Mutations in a nanobody designed against a bacterial protein-tyrosine-phosphatase

The target, a bacterial protein-tyrosine-phosphatase: MNYSILFICTGNICRSPMAEGLFQKITEDDEASFDVRSAGVATGGGQGPSKYTLDILKEEGIDLSSNKSQFLDRELIDWASHIFTMSASHLYTVNKMFPDVAEKTFLVTEFCDNELITRQDVPDPYGGNRNEYEHTRDLLNESLPSLVNFIKTNI

The starting nanobody, numbered sequentially along its chain: QVQLQESGGGLVQAGGSLRLSCAASGRGDLLRAIGWYRQAPGKERELVATIYGGAIPKYADSVRGRFTIARDNAKNTVYLQMNSLNPEDTAVYYCNAYRFDYWEPRFVFYWGQGTQVTVSS

Computed backbone of the complex, before any changes:
Amino acid sequence: MNYSILFICTGNICRSPMAEGLFQKITEDDEASFDVRSAGVATGGGQGPSKYTLDILKEEGIDLSSNKSQFLDRELIDWASHIFTMSASHLYTVNKMFPDVAEKTFLVTEFCDNELITRQDVPDPYGGNRNEYEHTRDLLNESLPSLVNFIKTNI
Amino acid sequence: QVQLQESGGGLVQAGGSLRLSCAASGRGDLLRAIGWYRQAPGKERELVATIYGGAIPKYADSVRGRFTIARDNAKNTVYLQMNSLNPEDTAVYYCNAYRFDYWEPRFVFYWGQGTQVTVSS
């Protein structure tokens, strides 16, 4: 099975590149093929991920230094089999921009087993210190494995 | 806009079985998840089982292997098959569901009135 996974945040430099990298890592040995990208709902594009996002990913064995931010467009929407947003506000925005994809668009924490995290926004670490980015990583690490199970059982 | 109606509760001896059902009326087609919580006397309400739009069931550890949840999307109805019941399963069982509200971006939760399950020793 081939899956096309798209992660969404605002600027595509902090949260969604981190989700992209972490998801690639946890799925690299899976029997199914996962093609993973990320995008932003408010970006001019062409920017690399933030320093702390790159540093944290590198410590996890993931190099996204060549990634560039991109604006969410129809091509990406049509390419994606599943779209995961960092916040309820992003979920709203994506469905307003592209009403036809509501059935494949979800909050990244929606299926998490941890009741303190499930259906919560992943807070924007932009402008914060490394601890705030580590919090983002921890929320994603708790949530992303549940997405793998959801994706593979979603017919 | 959505109303949940439980049925199937009752009195059963330990080791027995019951099947609960929860029918969603109104705009039940908008529900992203539907499932069951329970509340025993003097305790907080706790998750029993839920099933998501992707058909992945999730179970509390205390019921795994004994309870099975299934969804009939055509009827917007969820069933909870409860086997190997013991007295600690005695509780009011509530149907619960949620949807995403696109006008006020948030998750909206719905609860049924509850159905009593009593397991005698």

All structures and changes in binding described here are computed predictions, not laboratory measurements.

1. Upon Tyr98Phe and Phe100Trp in CDR3, the complex is predicted to form less readily. In the starting design, Tyr98 hydrogen-bonds to target Glu110 and lies against both it and Arg119, while Phe100 rests on the target's helical Ala88, Leu91 and Tyr92. The variant cannot be placed reliably. The missing hydroxyl or the bulkier indole could be responsible, and neither is kept.

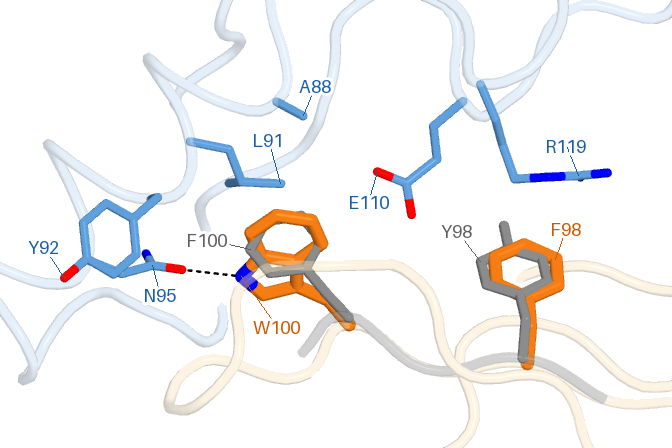
Tyr98Phe and Phe100Trp near target Ala88, Leu91, Tyr92, Glu110 and Arg119, with old side chains gray, new ones orange and target residues blue. Dashes in these pictures mark polar contacts in a single prediction; only those that persist from model to model count as bonds in the text.

2. Tyr102Trp, in CDR3, registers as probably neutral for predicted affinity. The tyrosine touches target Asn95, and tryptophan reaches Tyr92 as well. The helix appears to accommodate a larger ring without rewarding it, so the starting design stands.

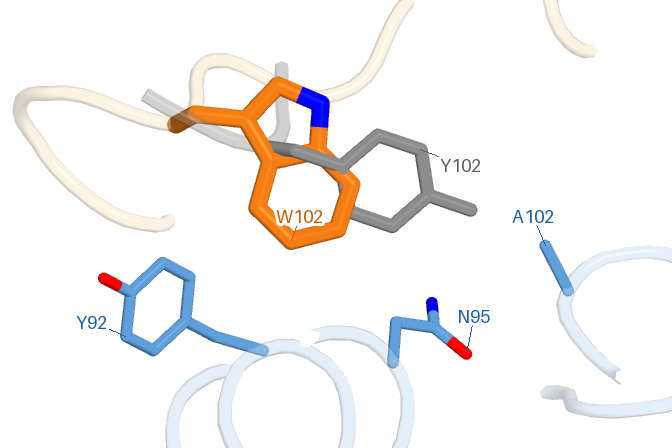
Tyr102Trp beside target Tyr92 and Asn95.

3. The predicted outcome of Pro105Ile, in CDR3, is improved engagement of the target. Proline contacts only target Tyr92, whereas isoleucine also meets Ala88. The branched side chain plausibly covers more of this nonpolar patch, although removing proline may also relax the loop. This becomes the best design so far.

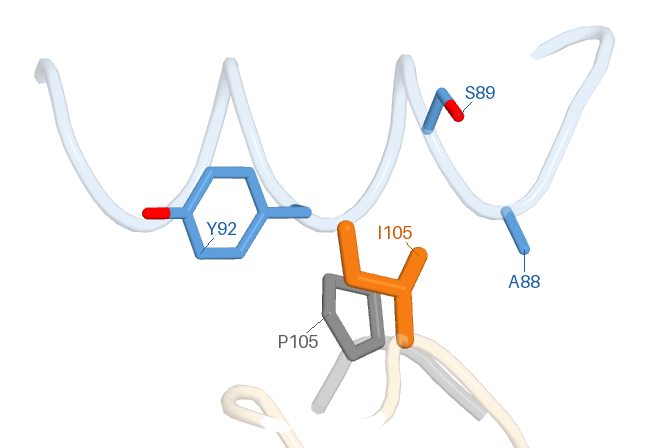
Pro105Ile beside target Ala88, Ser89 and Tyr92.

4. With Phe100Leu and Tyr102Leu, the modelled complex forms less readily than that of the best design so far. Leu100 only grazes target Ala88 and Leu91 and loses Tyr92. Leu102 keeps target Tyr92 but gives up the packing and hydrogen bond that Tyr102 now makes with Asn95. Removing both rings seems to thin the coverage of the helix, and the pair is dropped.

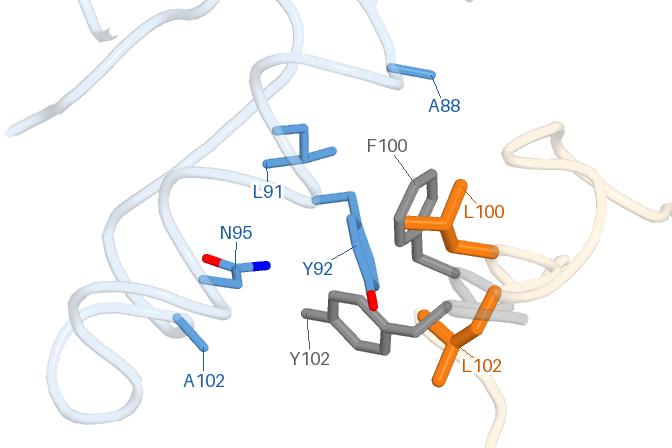
Phe100Leu and Tyr102Leu near target Ala88, Leu91, Tyr92 and Asn95.

5. Ile56Ser in CDR2, together with Tyr98Pro, signals a possible large loss of predicted affinity. Ile56 lies against target Phe150 and Asn154, and Tyr98 bonds to target Glu110, but the variant has no dependable binding geometry. Serine offers less nonpolar surface, while proline removes the phenol and constrains the backbone. Their effects cannot be separated, and both are discarded.

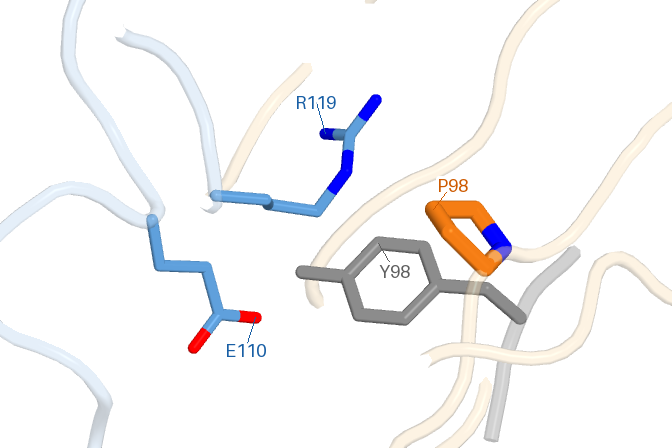
Tyr98Pro near target Glu110 and Arg119.

6. For Gly54Thr and Ile56Thr in CDR2, the computed outcome is a large improvement in engagement. Gly54 has no consistent partner, whereas Thr54 hydrogen-bonds to target Asn154. Thr56 preserves isoleucine's contact with target Phe150 and adds a hydrogen bond to Thr153. Threonine, with both a methyl and a hydroxyl, seems suited to this partly polar helix end. The two share the credit and enter the best design so far.

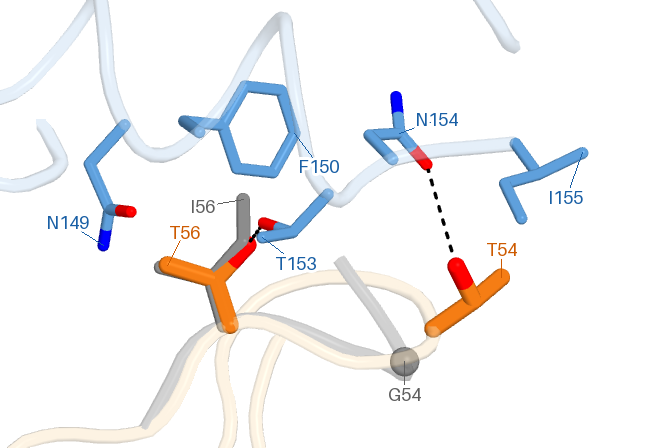
Gly54Thr and Ile56Thr near target Phe150, Thr153 and Asn154, with the old binder laid onto the new pose.

7. Upon Phe100Leu alone, the complex is expected to form much less readily. Phenylalanine covers target Ala88 and Leu91, but leucine meets Tyr92 instead. Binder Tyr102 also loses target Asn95, and binder Phe107 trades Glu110 for Leu91. In this background the ring may help position the rest of CDR3, and it stays.

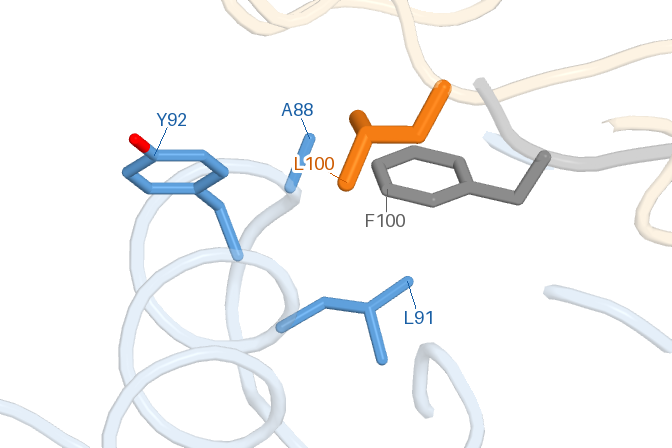
Phe100Leu beside target Ala88, Leu91 and Tyr92.

8. Tyr102Thr with Ile105Thr points to a possible loss of predicted affinity. Tyr102 spans target Leu91, Tyr92 and Asn95; threonine keeps Tyr92, reaches Lys96 and hydrogen-bonds to Asn95, but leaves Leu91. Thr105 retains target Ala88 and loses Tyr92. The hydrogen bond apparently does not repay the lost nonpolar contact, and the variant is set aside.

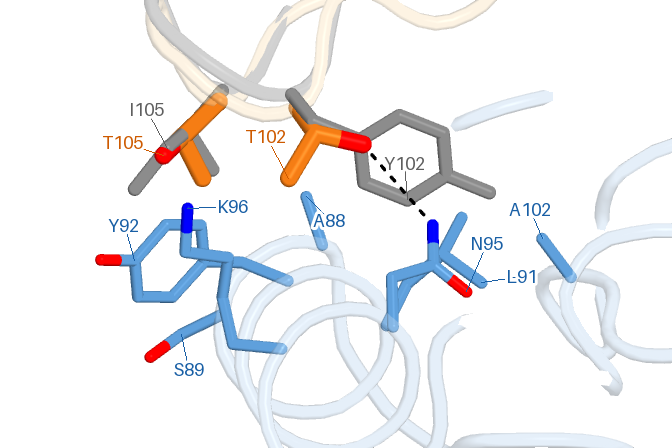
Tyr102Thr and Ile105Thr near target Ala88, Leu91, Tyr92, Asn95 and Lys96.

9. The modelled result of Tyr102Ile and Ile105Trp is a large loss of engagement. Ile102 still touches target Tyr92 and Asn95 but not Leu91, and Trp105 exchanges target Ala88 for Ser89 while keeping Tyr92. The indole may fit poorly, but these modest shifts do not explain so large a decline. Neither mutation is retained.

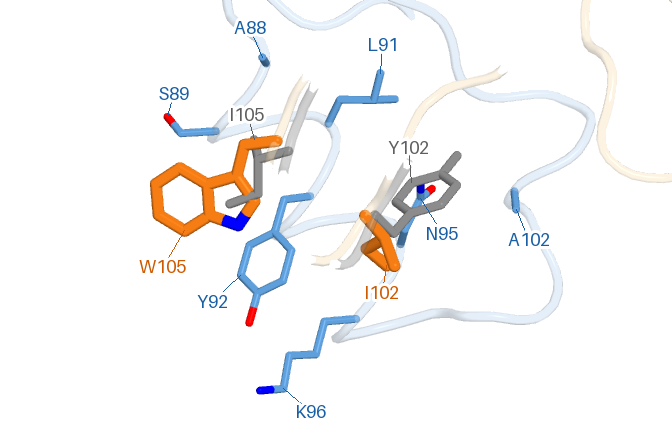
Tyr102Ile and Ile105Trp near target Ala88, Ser89, Leu91, Tyr92 and Asn95.

10. With Tyr52Phe in CDR2 and Tyr98Phe, the complex is predicted to form far less readily. Each mutation removes only a hydroxyl, yet no credible pose remains. Tyr52 rests on target Phe111 and Phe150 without a hydrogen bond, so suspicion falls more on the loss of Tyr98's bond to target Glu110, though the pairing cannot establish this. Both tyrosines stay.

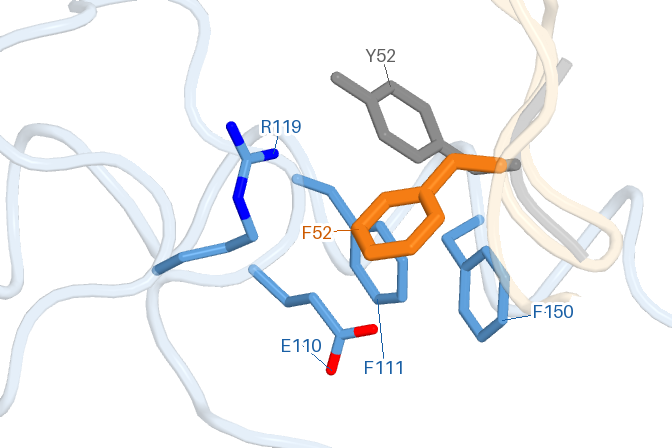
Tyr52Phe near target Phe111 and Phe150, with the variant laid onto the earlier design's pose.

11. Phe107Tyr and Phe109Leu, in CDR3, leave predicted affinity about the same. Tyr107 keeps the ring's contacts with target Leu107, Glu110 and Arg119 and adds a hydrogen bond to Glu110. Leu109 only brushes target Arg119, against which phenylalanine packs. A gain and a loss may cancel, or both may be minor. The best design so far is unchanged.

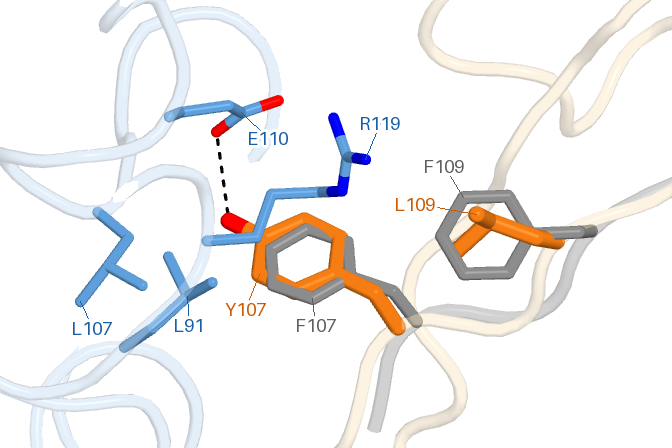
Phe107Tyr and Phe109Leu near target Leu107, Glu110 and Arg119.

12. The expected outcome of Gly53Phe in CDR2, combined with Phe100Leu, is improved engagement. Gly53 scarcely reaches target Phe150, whereas Phe53 lies against Glu103 and Phe106. Leu100 contacts target Leu91 and Tyr92 in place of Ala88 and Leu91. Among other shifts, binder Thr54 meets target Phe106, and framework Tyr37 hydrogen-bonds to target Arg119. Because Phe100Leu alone is unfavorable in the same background, the new ring at 53 probably drives the gain, although it is not tested separately. Both mutations join the best design so far.

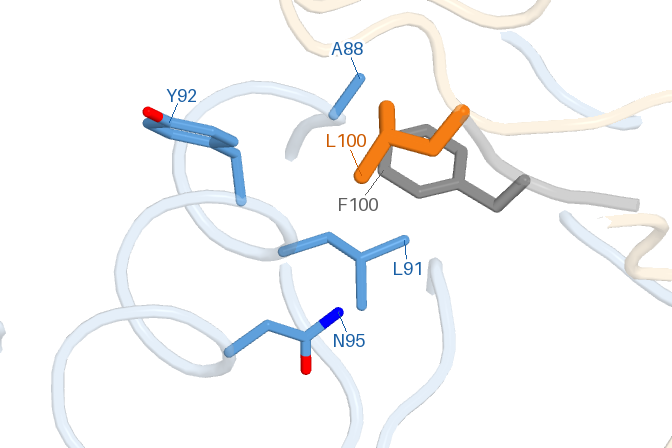
Phe100Leu beside target Ala88, Leu91, Tyr92 and Asn95.

13. Upon Tyr98Phe alone, the modelled complex forms far less readily. Phenylalanine keeps the ring that lies against target Glu110 and Arg119 but cannot hydrogen-bond to the glutamate, and the binder no longer has a reliable placement. This isolates the hydroxyl and suggests that its bond anchors the interface, consistent with variants 1, 5 and 10. Tyr98 is retained.

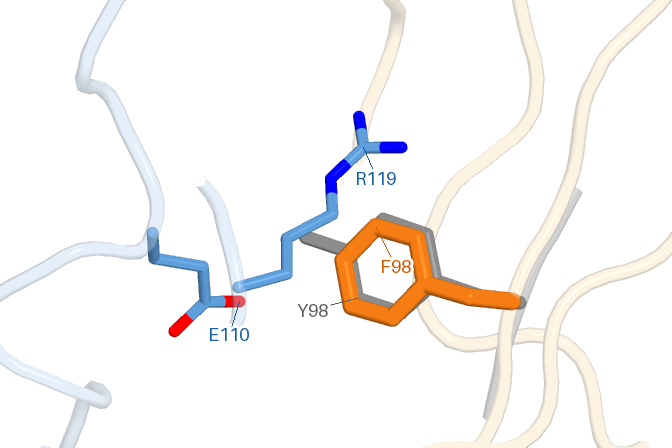
Tyr98Phe beside target Glu110 and Arg119.

14. Trp103Glu and Phe107Ile, in CDR3, raise the prospect of a large loss in predicted affinity. Trp103 has no persistent target contact, but Phe107 bridges target Leu91, Leu107, Glu110 and Arg119. The variant's position on the target is uncertain. Isoleucine may be unable to fill the ring's place, though the glutamate could also disturb the loop or add unwelcome charge. Both are rejected.

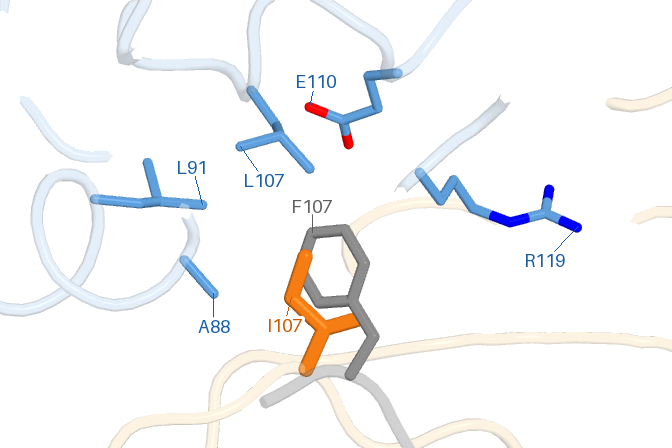
Phe107Ile near target Leu91, Leu107, Glu110 and Arg119.

15. For Phe53Leu and Thr54Ser, the computed outcome is a loss of engagement. Leu53 keeps target Glu103 but loses Phe106. Ser54 makes only glancing contacts, without threonine's packing on target Phe106 or its hydrogen bond to Asn154. The bonds from binder Thr56 to Asn154 and from binder Tyr37 to Arg119 also disappear. The smaller side chains seem to loosen CDR2's fit and are not adopted.

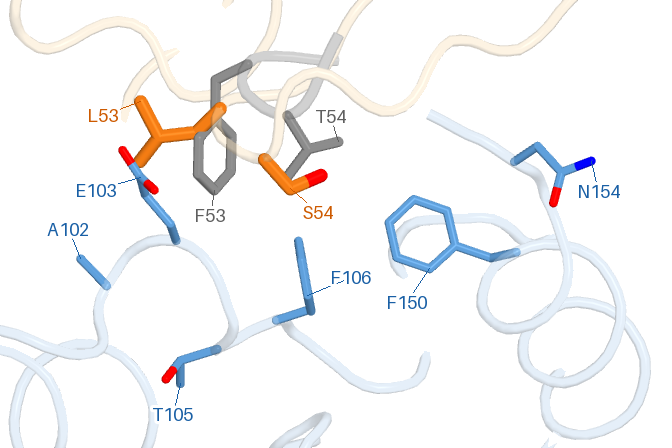
Phe53Leu and Thr54Ser near target Glu103, Phe106, Phe150 and Asn154.

16. With Leu100Lys and Phe109Ser, the complex is predicted to form much less readily. Lys100 keeps target Leu91 but loses Tyr92, and Ser109 hydrogen-bonds to target Arg119 instead of packing against it. New links from binder Arg45 to target Glu115 and from binder Asn96 to target Arg119 do not compensate. A charge beside the nonpolar patch and the loss of a ring are both plausible costs, and the pair is dropped.

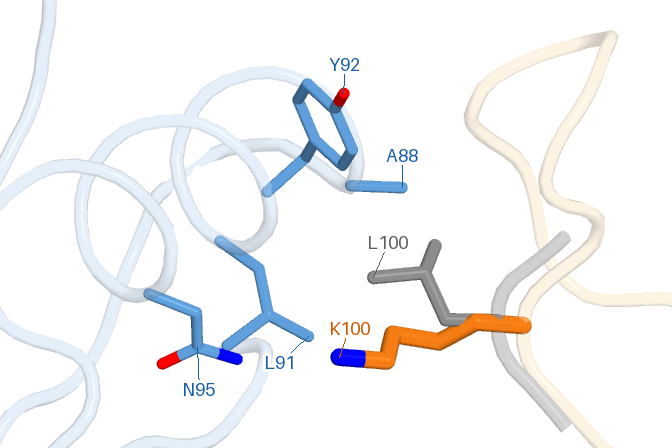
Leu100Lys beside target Ala88, Leu91, Tyr92 and Asn95.

The best design overall is variant 12, which carries Gly53Phe, Gly54Thr, Ile56Thr, Phe100Leu and Pro105Ile. It has a confidently modelled interface and is predicted to bind far better than the starting nanobody.

Its sequence: QVQLQESGGGLVQAGGSLRLSCAASGRGDLLRAIGWYRQAPGKERELVATIYFTATPKYADSVRGRFTIARDNAKNTVYLQMNSLNPEDTAVYYCNAYRLDYWEIRFVFYWGQGTQVTVSS

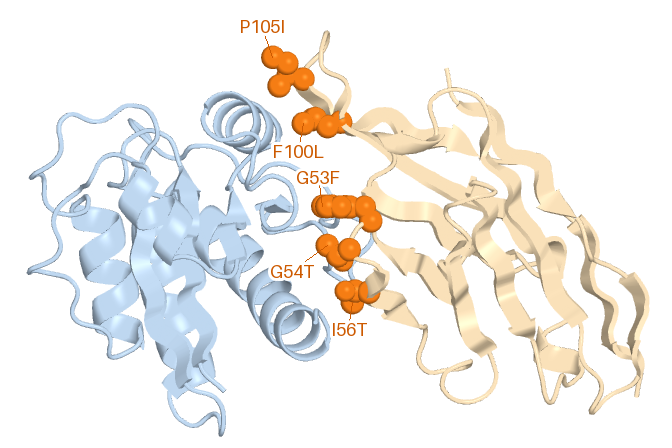
The final complex, with the target pale blue, the binder pale orange and side chains that differ from the start as orange spheres.

Against this target, the predictions most clearly favor a tyrosine at binder position 98, hydrogen-bonded to target Glu110. Beside it they favor an aromatic ring at 107, against target Leu107, Glu110 and Arg119. The target helix bearing Leu91 and Tyr92 appears to prefer largely nonpolar cover from the binder: isoleucine at 105, tyrosine or tryptophan at 102, and phenylalanine at 100, where leucine succeeds only alongside Phe53. In CDR2, the predictions favor that ring at 53 against target Phe106, with threonines at 54 and 56 combining packing and hydrogen bonds around target Phe150 and Asn154. Binder Arg32 and Lys58 form salt bridges to target Glu110 and Asp113, but their importance is untested.

The change most clearly to avoid is removal of the Tyr98 hydroxyl. On the weaker evidence of paired mutations, the predictions also disfavor shrinking binder residues 53 and 54, replacing the rings at 102 or 107 with nonaromatic side chains, and placing lysine at 100 or threonine or tryptophan at 105. Extra hydrogen bonds seem to help little when packing is lost to make them.